Engineer: The target is a glutaredoxin domain-containing protein.

Target sequence: MANVIIYTTPTCVYCRAAKEFFQENGVQYEEKDVAKDEQARNDMVQKSGQLGVPVIDVGGEIVIGFDESRLKELLNIK

Starting minibinder: DDPDIVGERFELRFYPFVHEGRLEYYVDIERVRRRRDGSELRVGFSVFFYEEREARRFIRAFRRWVRRRQ

A model of the two together, with the target as the first chain:
Amino acid sequence: MANVIIYTTPTCVYCRAAKEFFQENGVQYEEKDVAKDEQARNDMVQKSGQLGVPVIDVGGEIVIGFDESRLKELLNIK
Amino acid sequence: DDPDIVGERFELRFYPFVHEGRLEYYVDIERVRRRRDGSELRVGFSVFFYEEREARRFIRAFRRWVRRRQ
Repeated sequence: MANVIIYTTPTCVYCRAAKEFFQENGVQYEEKDVAKDEQARNDMVQKSGQLGVPVIDVGGEIVIGFDESRLKELLNIK
Repeated sequence: DDPDIVGERFELRFYPFVHEGRLEYYVDIERVRRRRDGSELRVGFSVFFYEEREARRFIRAFRRWVRRRQ
């Protein structure tokens, strides 16, 4: 099973869309709020090389932005 | 890497926003790829900053990066 981490901010509309996509498809995920958690922000930058949200880590594969087709591929969703 | 992609552009929006009593500066970016049939694929993300000068520095760097791709 792939471990899913999503890095977010509270006001990010693309982050909300990604979380709705996970919920609709039964994907469990851990959310890290990079506006409040400096360690989480540093981890996100280390993994992705940039400051934008969402950043989605699917078992070590890093997806920048809400790229639905890439996420379907990585999560094996039809 | 999609053979049907025939074009790409980036759309930016820059705006201030008050969140929980604090002024924040957002840069929303959409990567828009055009398919041969005219449909578009959009992937969006946001970067926020507490200081306007940091947001504007980011926008300049990002626009420079976009120009180098073209």

Analyst: All structures and binding outcomes here are model predictions, so experiments might show something different.

Engineer: How does the binder's F45P variant fare against the starting design?

Analyst: It is predicted to fare worse. Phe45, on the binder's third strand, brushes a target patch that includes Gly52, Val53 and Pro54. With proline there is no reliable pose to inspect. Proline lacks a backbone NH and suits strands poorly, so it may disturb the neighbors that hydrogen-bond to the target's backbone.

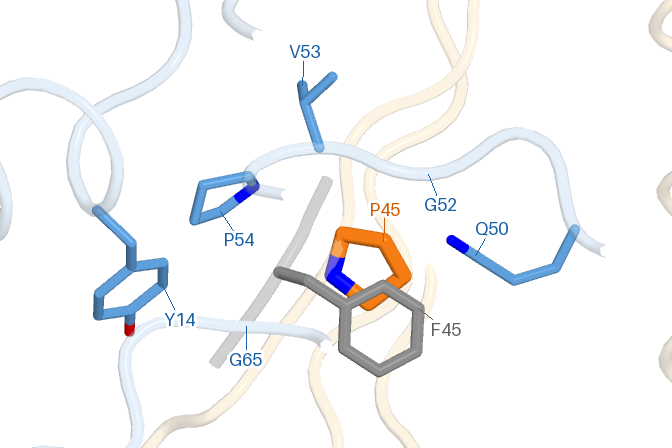
F45P, with the old side chain in gray, the new one in orange, and target residues including Gly52, Val53 and Pro54 in blue. These views use one predicted model apiece and draw its polar contacts as dashes; the description keeps to bonds found in a majority of the models.

Engineer: Up, down or flat: predicted binding after F45M?

Analyst: Up, and this becomes the baseline. Where phenylalanine makes only glancing contact, Met45 settles against the target's Gly52 and Ile64. A flexible hydrophobic chain probably follows this surface better than a rigid ring.

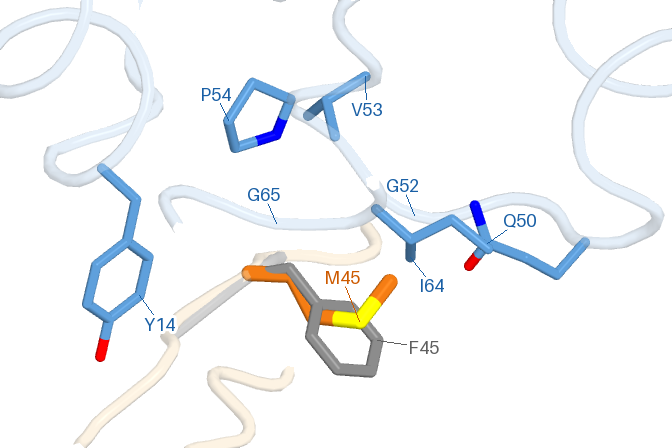
F45M with target residues including Gly52, Val53 and Ile64.

Engineer: Is binding expected to be stronger or weaker with D28L?

Analyst: Neither; about equal, so Asp28 stays. On the binder's second strand, both side chains rest against Tyr14 in a target helix, which suggests the charge is dispensable. Binder Tyr26 also loses its packing against target Thr11, at no evident net cost.

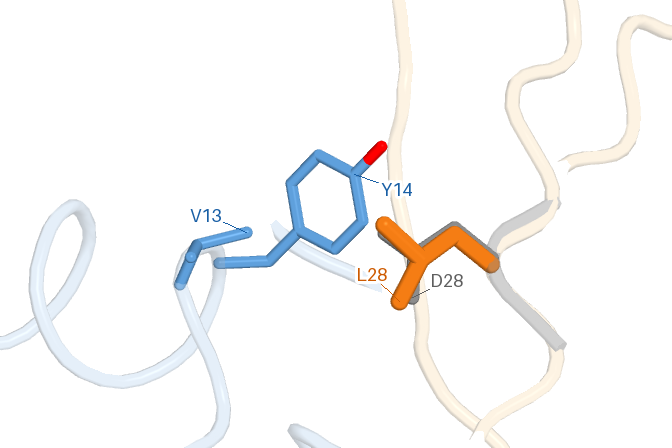
D28L beside the target's Val13 and Tyr14.

Engineer: Does D28E retain, exceed or fall short of the baseline's predicted binding?

Analyst: It retains it, and the baseline is unchanged. Glutamate keeps both the charge and the contact with target Tyr14, and its extra length brings no apparent benefit.

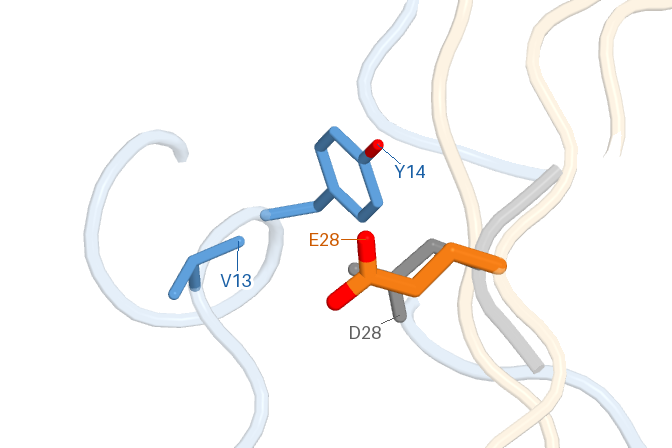
D28E beside the target's Val13 and Tyr14.

Engineer: How does V43N fare?

Analyst: Worse, by the prediction. Val43, on the binder's third strand, lies against the target's Gly65 and Asp67. Asparagine keeps those contacts, adds Phe66, and hydrogen-bonds to the backbone of target Ile64 and Phe66. However, binder Glu30 loses its hydrogen bond to target Tyr14. That loss, or the cost of stripping water from an amide, may outweigh the new bonds.

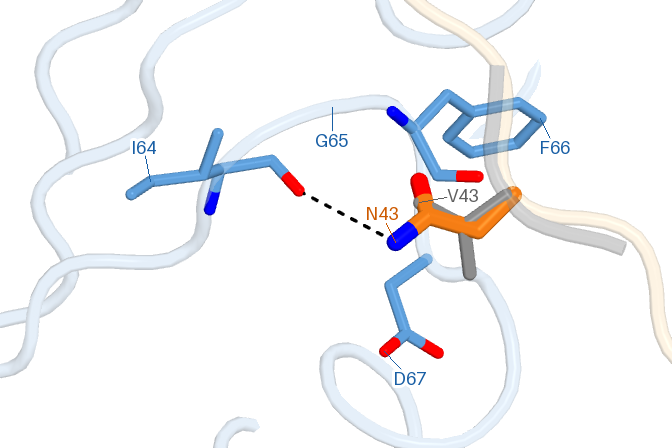
V43N with the target's Ile64, Gly65, Phe66 and Asp67.

Engineer: Is modelled binding up, down or flat after F17Y?

Analyst: Flat, so it is not kept. Either ring on the binder's first strand leans on target Thr11, and the added hydroxyl gains no target partner.

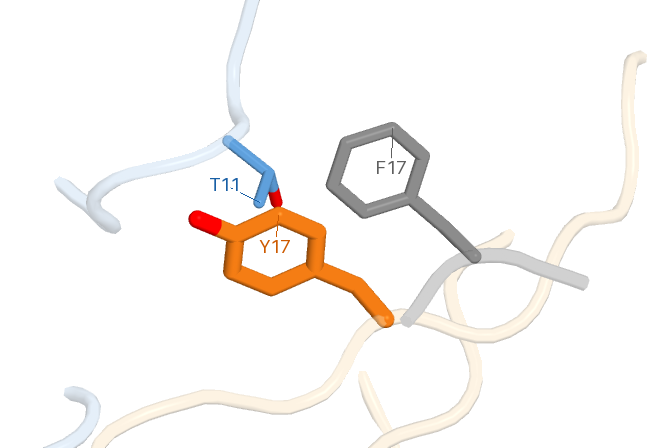
F17Y next to the target's Thr11.

Engineer: Stronger or weaker with Y26I?

Analyst: Far stronger in the prediction, making it the new baseline. Tyr26, on the binder's second strand, packs against target Thr11 and hydrogen-bonds to it. Isoleucine only grazes Thr11, but binder Glu24 now forms a hydrogen bond there. Removing the large ring plausibly lets this target loop sit more comfortably with a different polar partner.

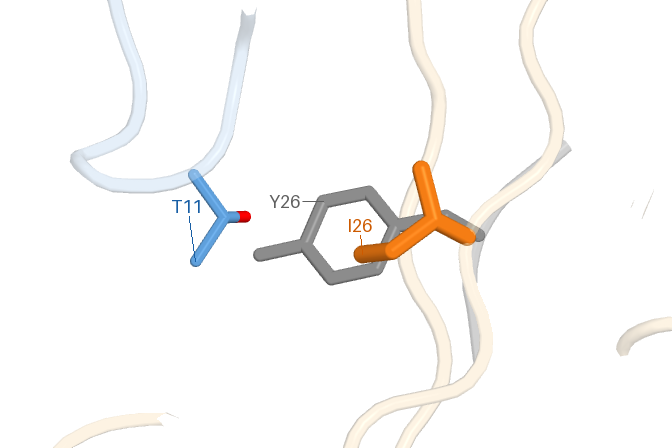
Y26I next to the target's Thr11.

Engineer: Does G44M retain, exceed or fall short of that baseline?

Analyst: It is predicted to fall short. Binder Gly44 makes a backbone hydrogen bond with target Phe66. Methionine preserves it and adds packing against target Tyr14 and Phe66, so the contacts alone don't explain the decline. A side chain may be hard to accommodate where the backbones come so close.

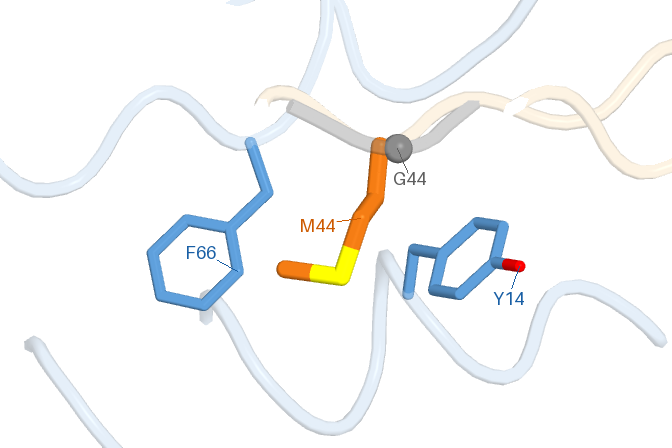
G44M with the target's Tyr14 and Phe66.

Engineer: How does D28Y compare with the baseline?

Analyst: It is predicted to fare far worse. The tyrosine reaches target Val13 as well as Tyr14, but binder Glu24 loses its bond to target Thr11, and binder Phe48 leaves target Ala35. The bulky ring seems to gain local contact by shifting the rest of the interface.

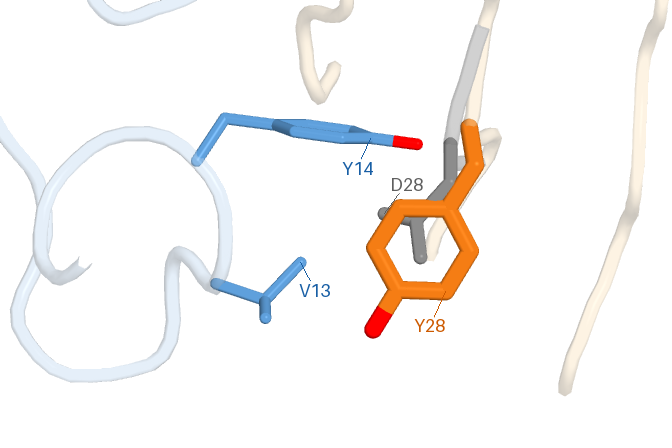
D28Y beside the target's Val13 and Tyr14.

Engineer: Up, down or flat after F17V?

Analyst: Computed binding goes up, and Val17 joins the baseline. It touches target Thr11 as phenylalanine does, so the contacts offer no clear reason. Valine's compact, beta-branched shape may suit the strand better.

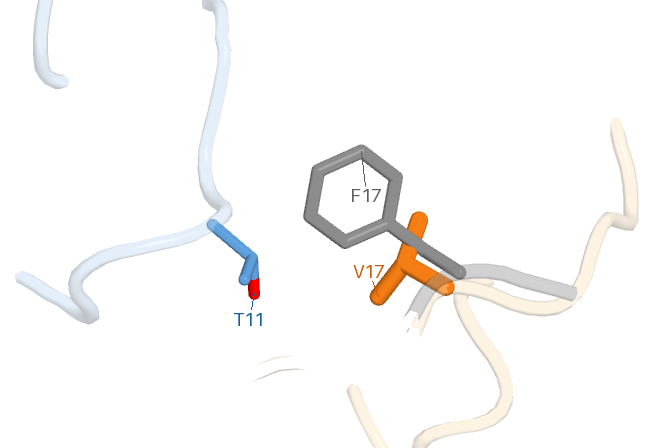
F17V next to the target's Thr11.

Engineer: Which word fits the predicted binding of D28N, stronger or weaker?

Analyst: Neither, and Asp28 remains. Asparagine is similar in size and keeps the contact with target Tyr14, again suggesting that this position does not need a negative charge.

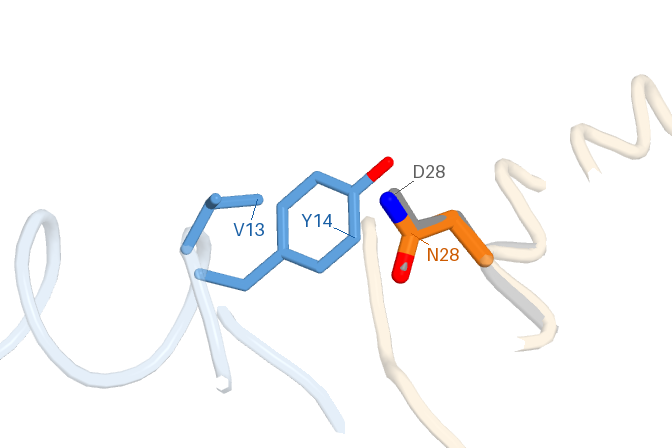
D28N beside the target's Val13 and Tyr14.

Engineer: Does E24T match the baseline, exceed it or fall short?

Analyst: Its predicted binding falls short. Glu24, on the binder's second strand, hydrogen-bonds to target Thr11, whereas threonine makes no lasting target contact. Threonine can form hydrogen bonds too, but it is probably too short to span this gap.

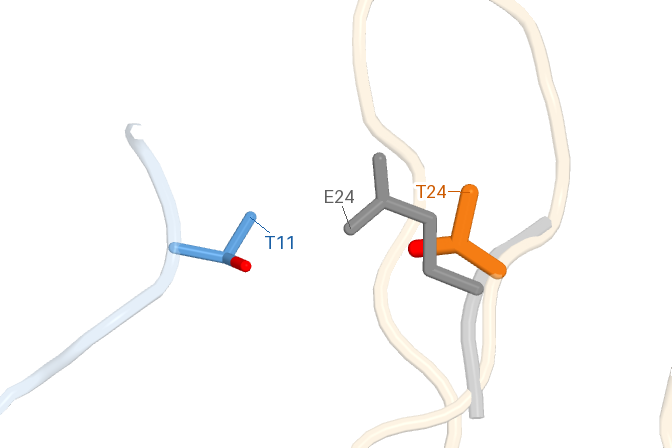
E24T with the target's Thr11.

Engineer: How does R13F+V43M fare?

Analyst: Worse, according to the model. Arg13, on the binder's first strand, skims target Val13 and Tyr14, while phenylalanine finds no consistent contact. Binder Met43 meets target Gly65 and Asp67 just as valine does. Since the substitutions come together, either or both could be responsible.

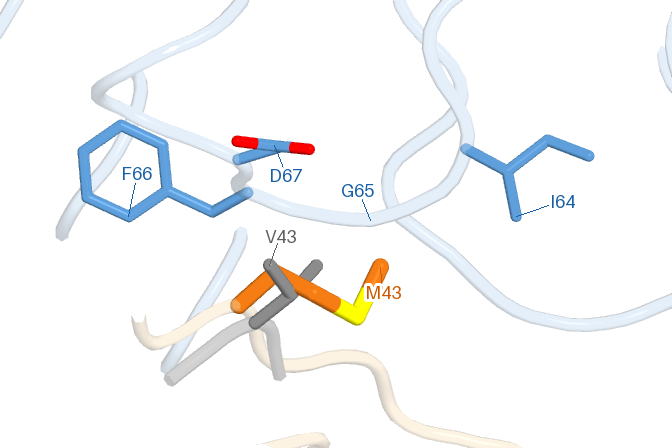
V43M with the target's Ile64, Gly65, Phe66 and Asp67.

Engineer: Up, down or flat with M45L+V47W?

Analyst: Predicted binding is up, and both are carried forward. Binder Leu45 keeps methionine's contacts with target Gly52 and Ile64 and adds Val53. Binder Val47 by now only brushes target Leu51 and Gly52, whereas tryptophan packs against them. Fuller hydrophobic coverage of this loop is a likely explanation, though neither substitution can take the credit alone.

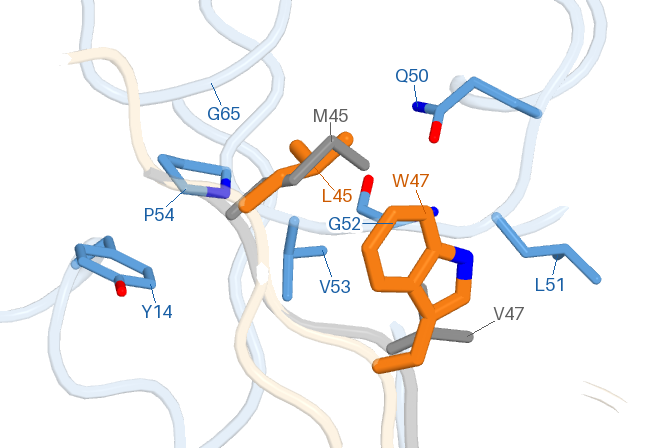
M45L+V47W with target residues including Leu51, Gly52 and Val53.

Engineer: Stronger or weaker with F48K?

Analyst: About equal in the prediction, so Phe48 stays. Its ring, on the binder's third strand, rests on target Thr9 and Ala35, while lysine lightly touches target Thr11 and Ala35. That packing appears less important than it looks.

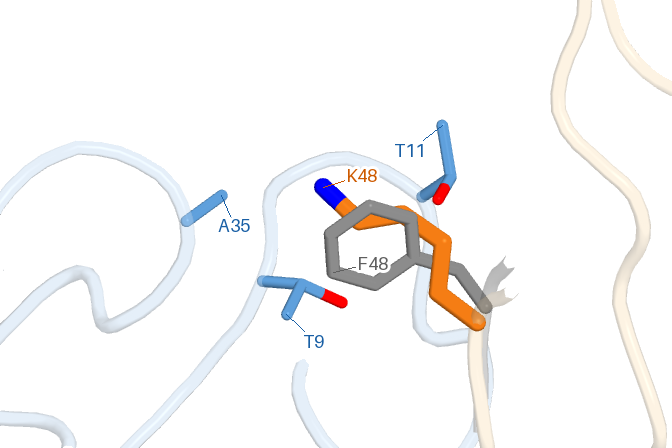
F48K with the target's Thr9, Thr11 and Ala35.

Engineer: Does H19Y+I26M retain, exceed or fall short of the baseline's binding?

Analyst: It is expected to retain it, and neither substitution is adopted. On the binder's first strand, Tyr19 covers target Pro10 and Thr11 as histidine does. Binder Met26 contacts Thr11 more fully than isoleucine, yet the pair brings no net gain.

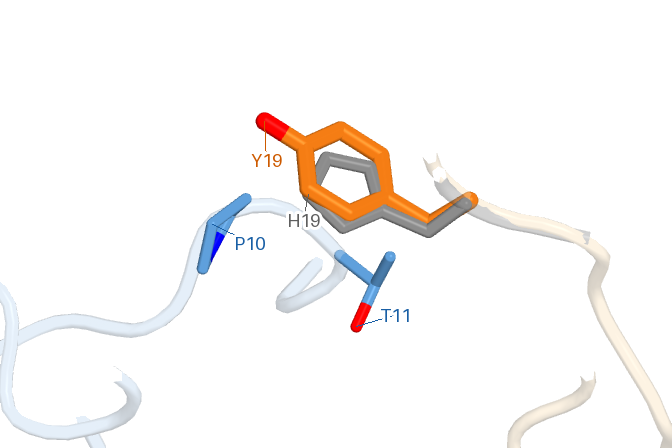
H19Y beside the target's Pro10 and Thr11.

Engineer: How does S46F+F48I fare?

Analyst: It is predicted to fare far worse. Binder Ser46 sits against target Cys12 and Tyr14 and makes a backbone hydrogen bond with Val53. Phenylalanine keeps these and adds packing against target Thr11 and Val53, while binder Ile48 keeps target Thr9 but loses Ala35. Elsewhere, binder Val17 leaves Thr11, and the hydrogen bond to Tyr14 passes from binder Glu30 to Asp28. Crowding at position 46 is plausible, given that 48 tolerates lysine, but the two effects are not separated.

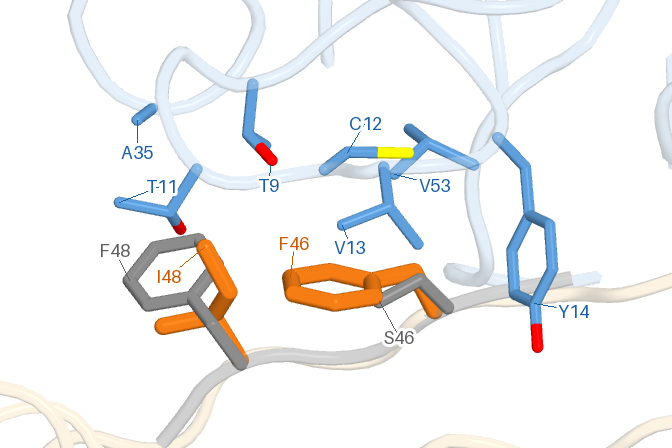
S46F+F48I with target residues including Thr9, Cys12, Tyr14 and Val53.

Engineer: Up, down or flat after V43Y?

Analyst: Sharply down in the prediction. Tyrosine keeps valine's contact with target Asp67 but loses Gly65, which binder Leu45 now touches. The ring is probably too large to nestle against the target's backbone as valine does.

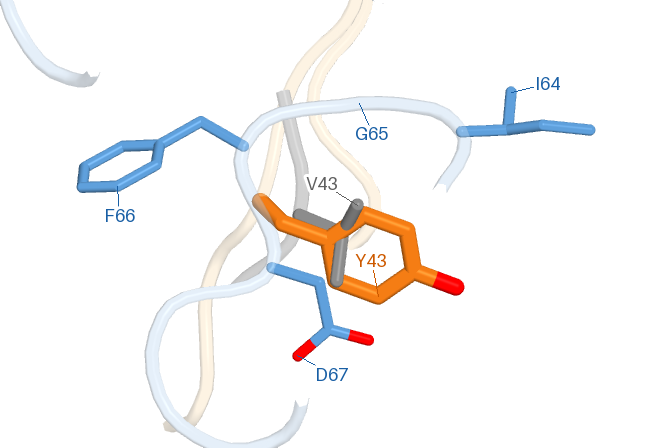
V43Y with the target's Ile64, Gly65, Phe66 and Asp67.

Engineer: Stronger or weaker with H19Y+L45M?

Analyst: Neither; modelled binding is about equal, and the baseline stands. Binder Tyr19 again preserves the contacts with target Pro10 and Thr11. Binder Met45 keeps target Gly52 and Ile64 and trades Val53 for Gly65. This hints that Trp47 drives the earlier paired gain, although H19Y could mask a difference between leucine and methionine.

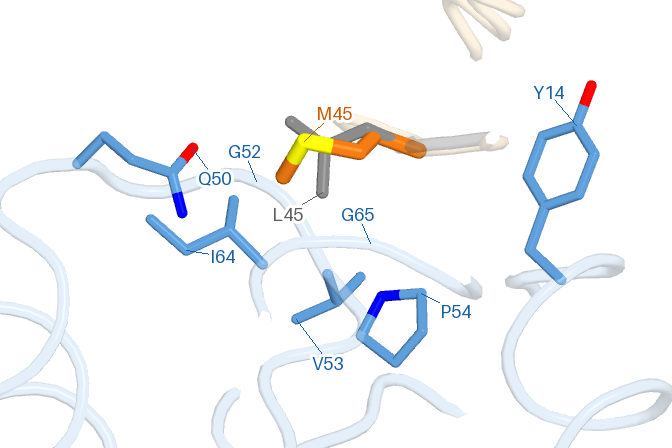
L45M with target residues including Gly52, Val53, Ile64 and Gly65.

Engineer: Which design is best overall?

Analyst: The one carrying F17V+Y26I+F45L+V47W relative to the start. It is predicted to bind far better than the starting design, with a confidently modelled interface.

Final sequence: DDPDIVGERFELRFYPVVHEGRLEYIVDIERVRRRRDGSELRVGLSWFFYEEREARRFIRAFRRWVRRRQ

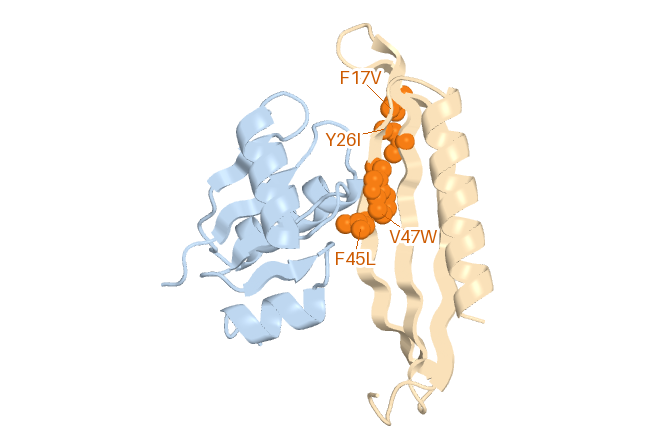
The final complex, with the target in pale blue, the binder in pale orange, and side chains that differ from the start as orange spheres.

Engineer: What does this target want from a binder?

Analyst: The predictions favor a binder strand lying close along the target's loops, with backbone hydrogen bonds from binder Gly44 to target Phe66 and from binder Ser46 to target Val53. Glycine is preferred to methionine at 44, and 46 probably needs to stay small too. Around them, the favored side chains are hydrophobic: compact valine at 43 against target Gly65 and Asp67, leucine or methionine at 45 against Gly52 and Ile64, and probably tryptophan at 47 over Leu51 and Gly52.

Near target Thr11, the predictions prefer beta-branched side chains to aromatic rings at binder positions 17 and 26, with Glu24 reaching in to hydrogen-bond and His19 alongside. Target Tyr14 takes a hydrogen bond from binder Glu30 and packing from position 28, where aspartate, asparagine, glutamate and leucine serve about equally. Binder positions 19 and 48 also appear to allow some variation.

The predictions disfavor proline at binder position 45, tyrosine at 28 or 43, asparagine at 43, and shortening Glu24 to threonine. Extra local contacts are a poor guide on their own, especially when they come at the expense of hydrogen bonds elsewhere in the interface.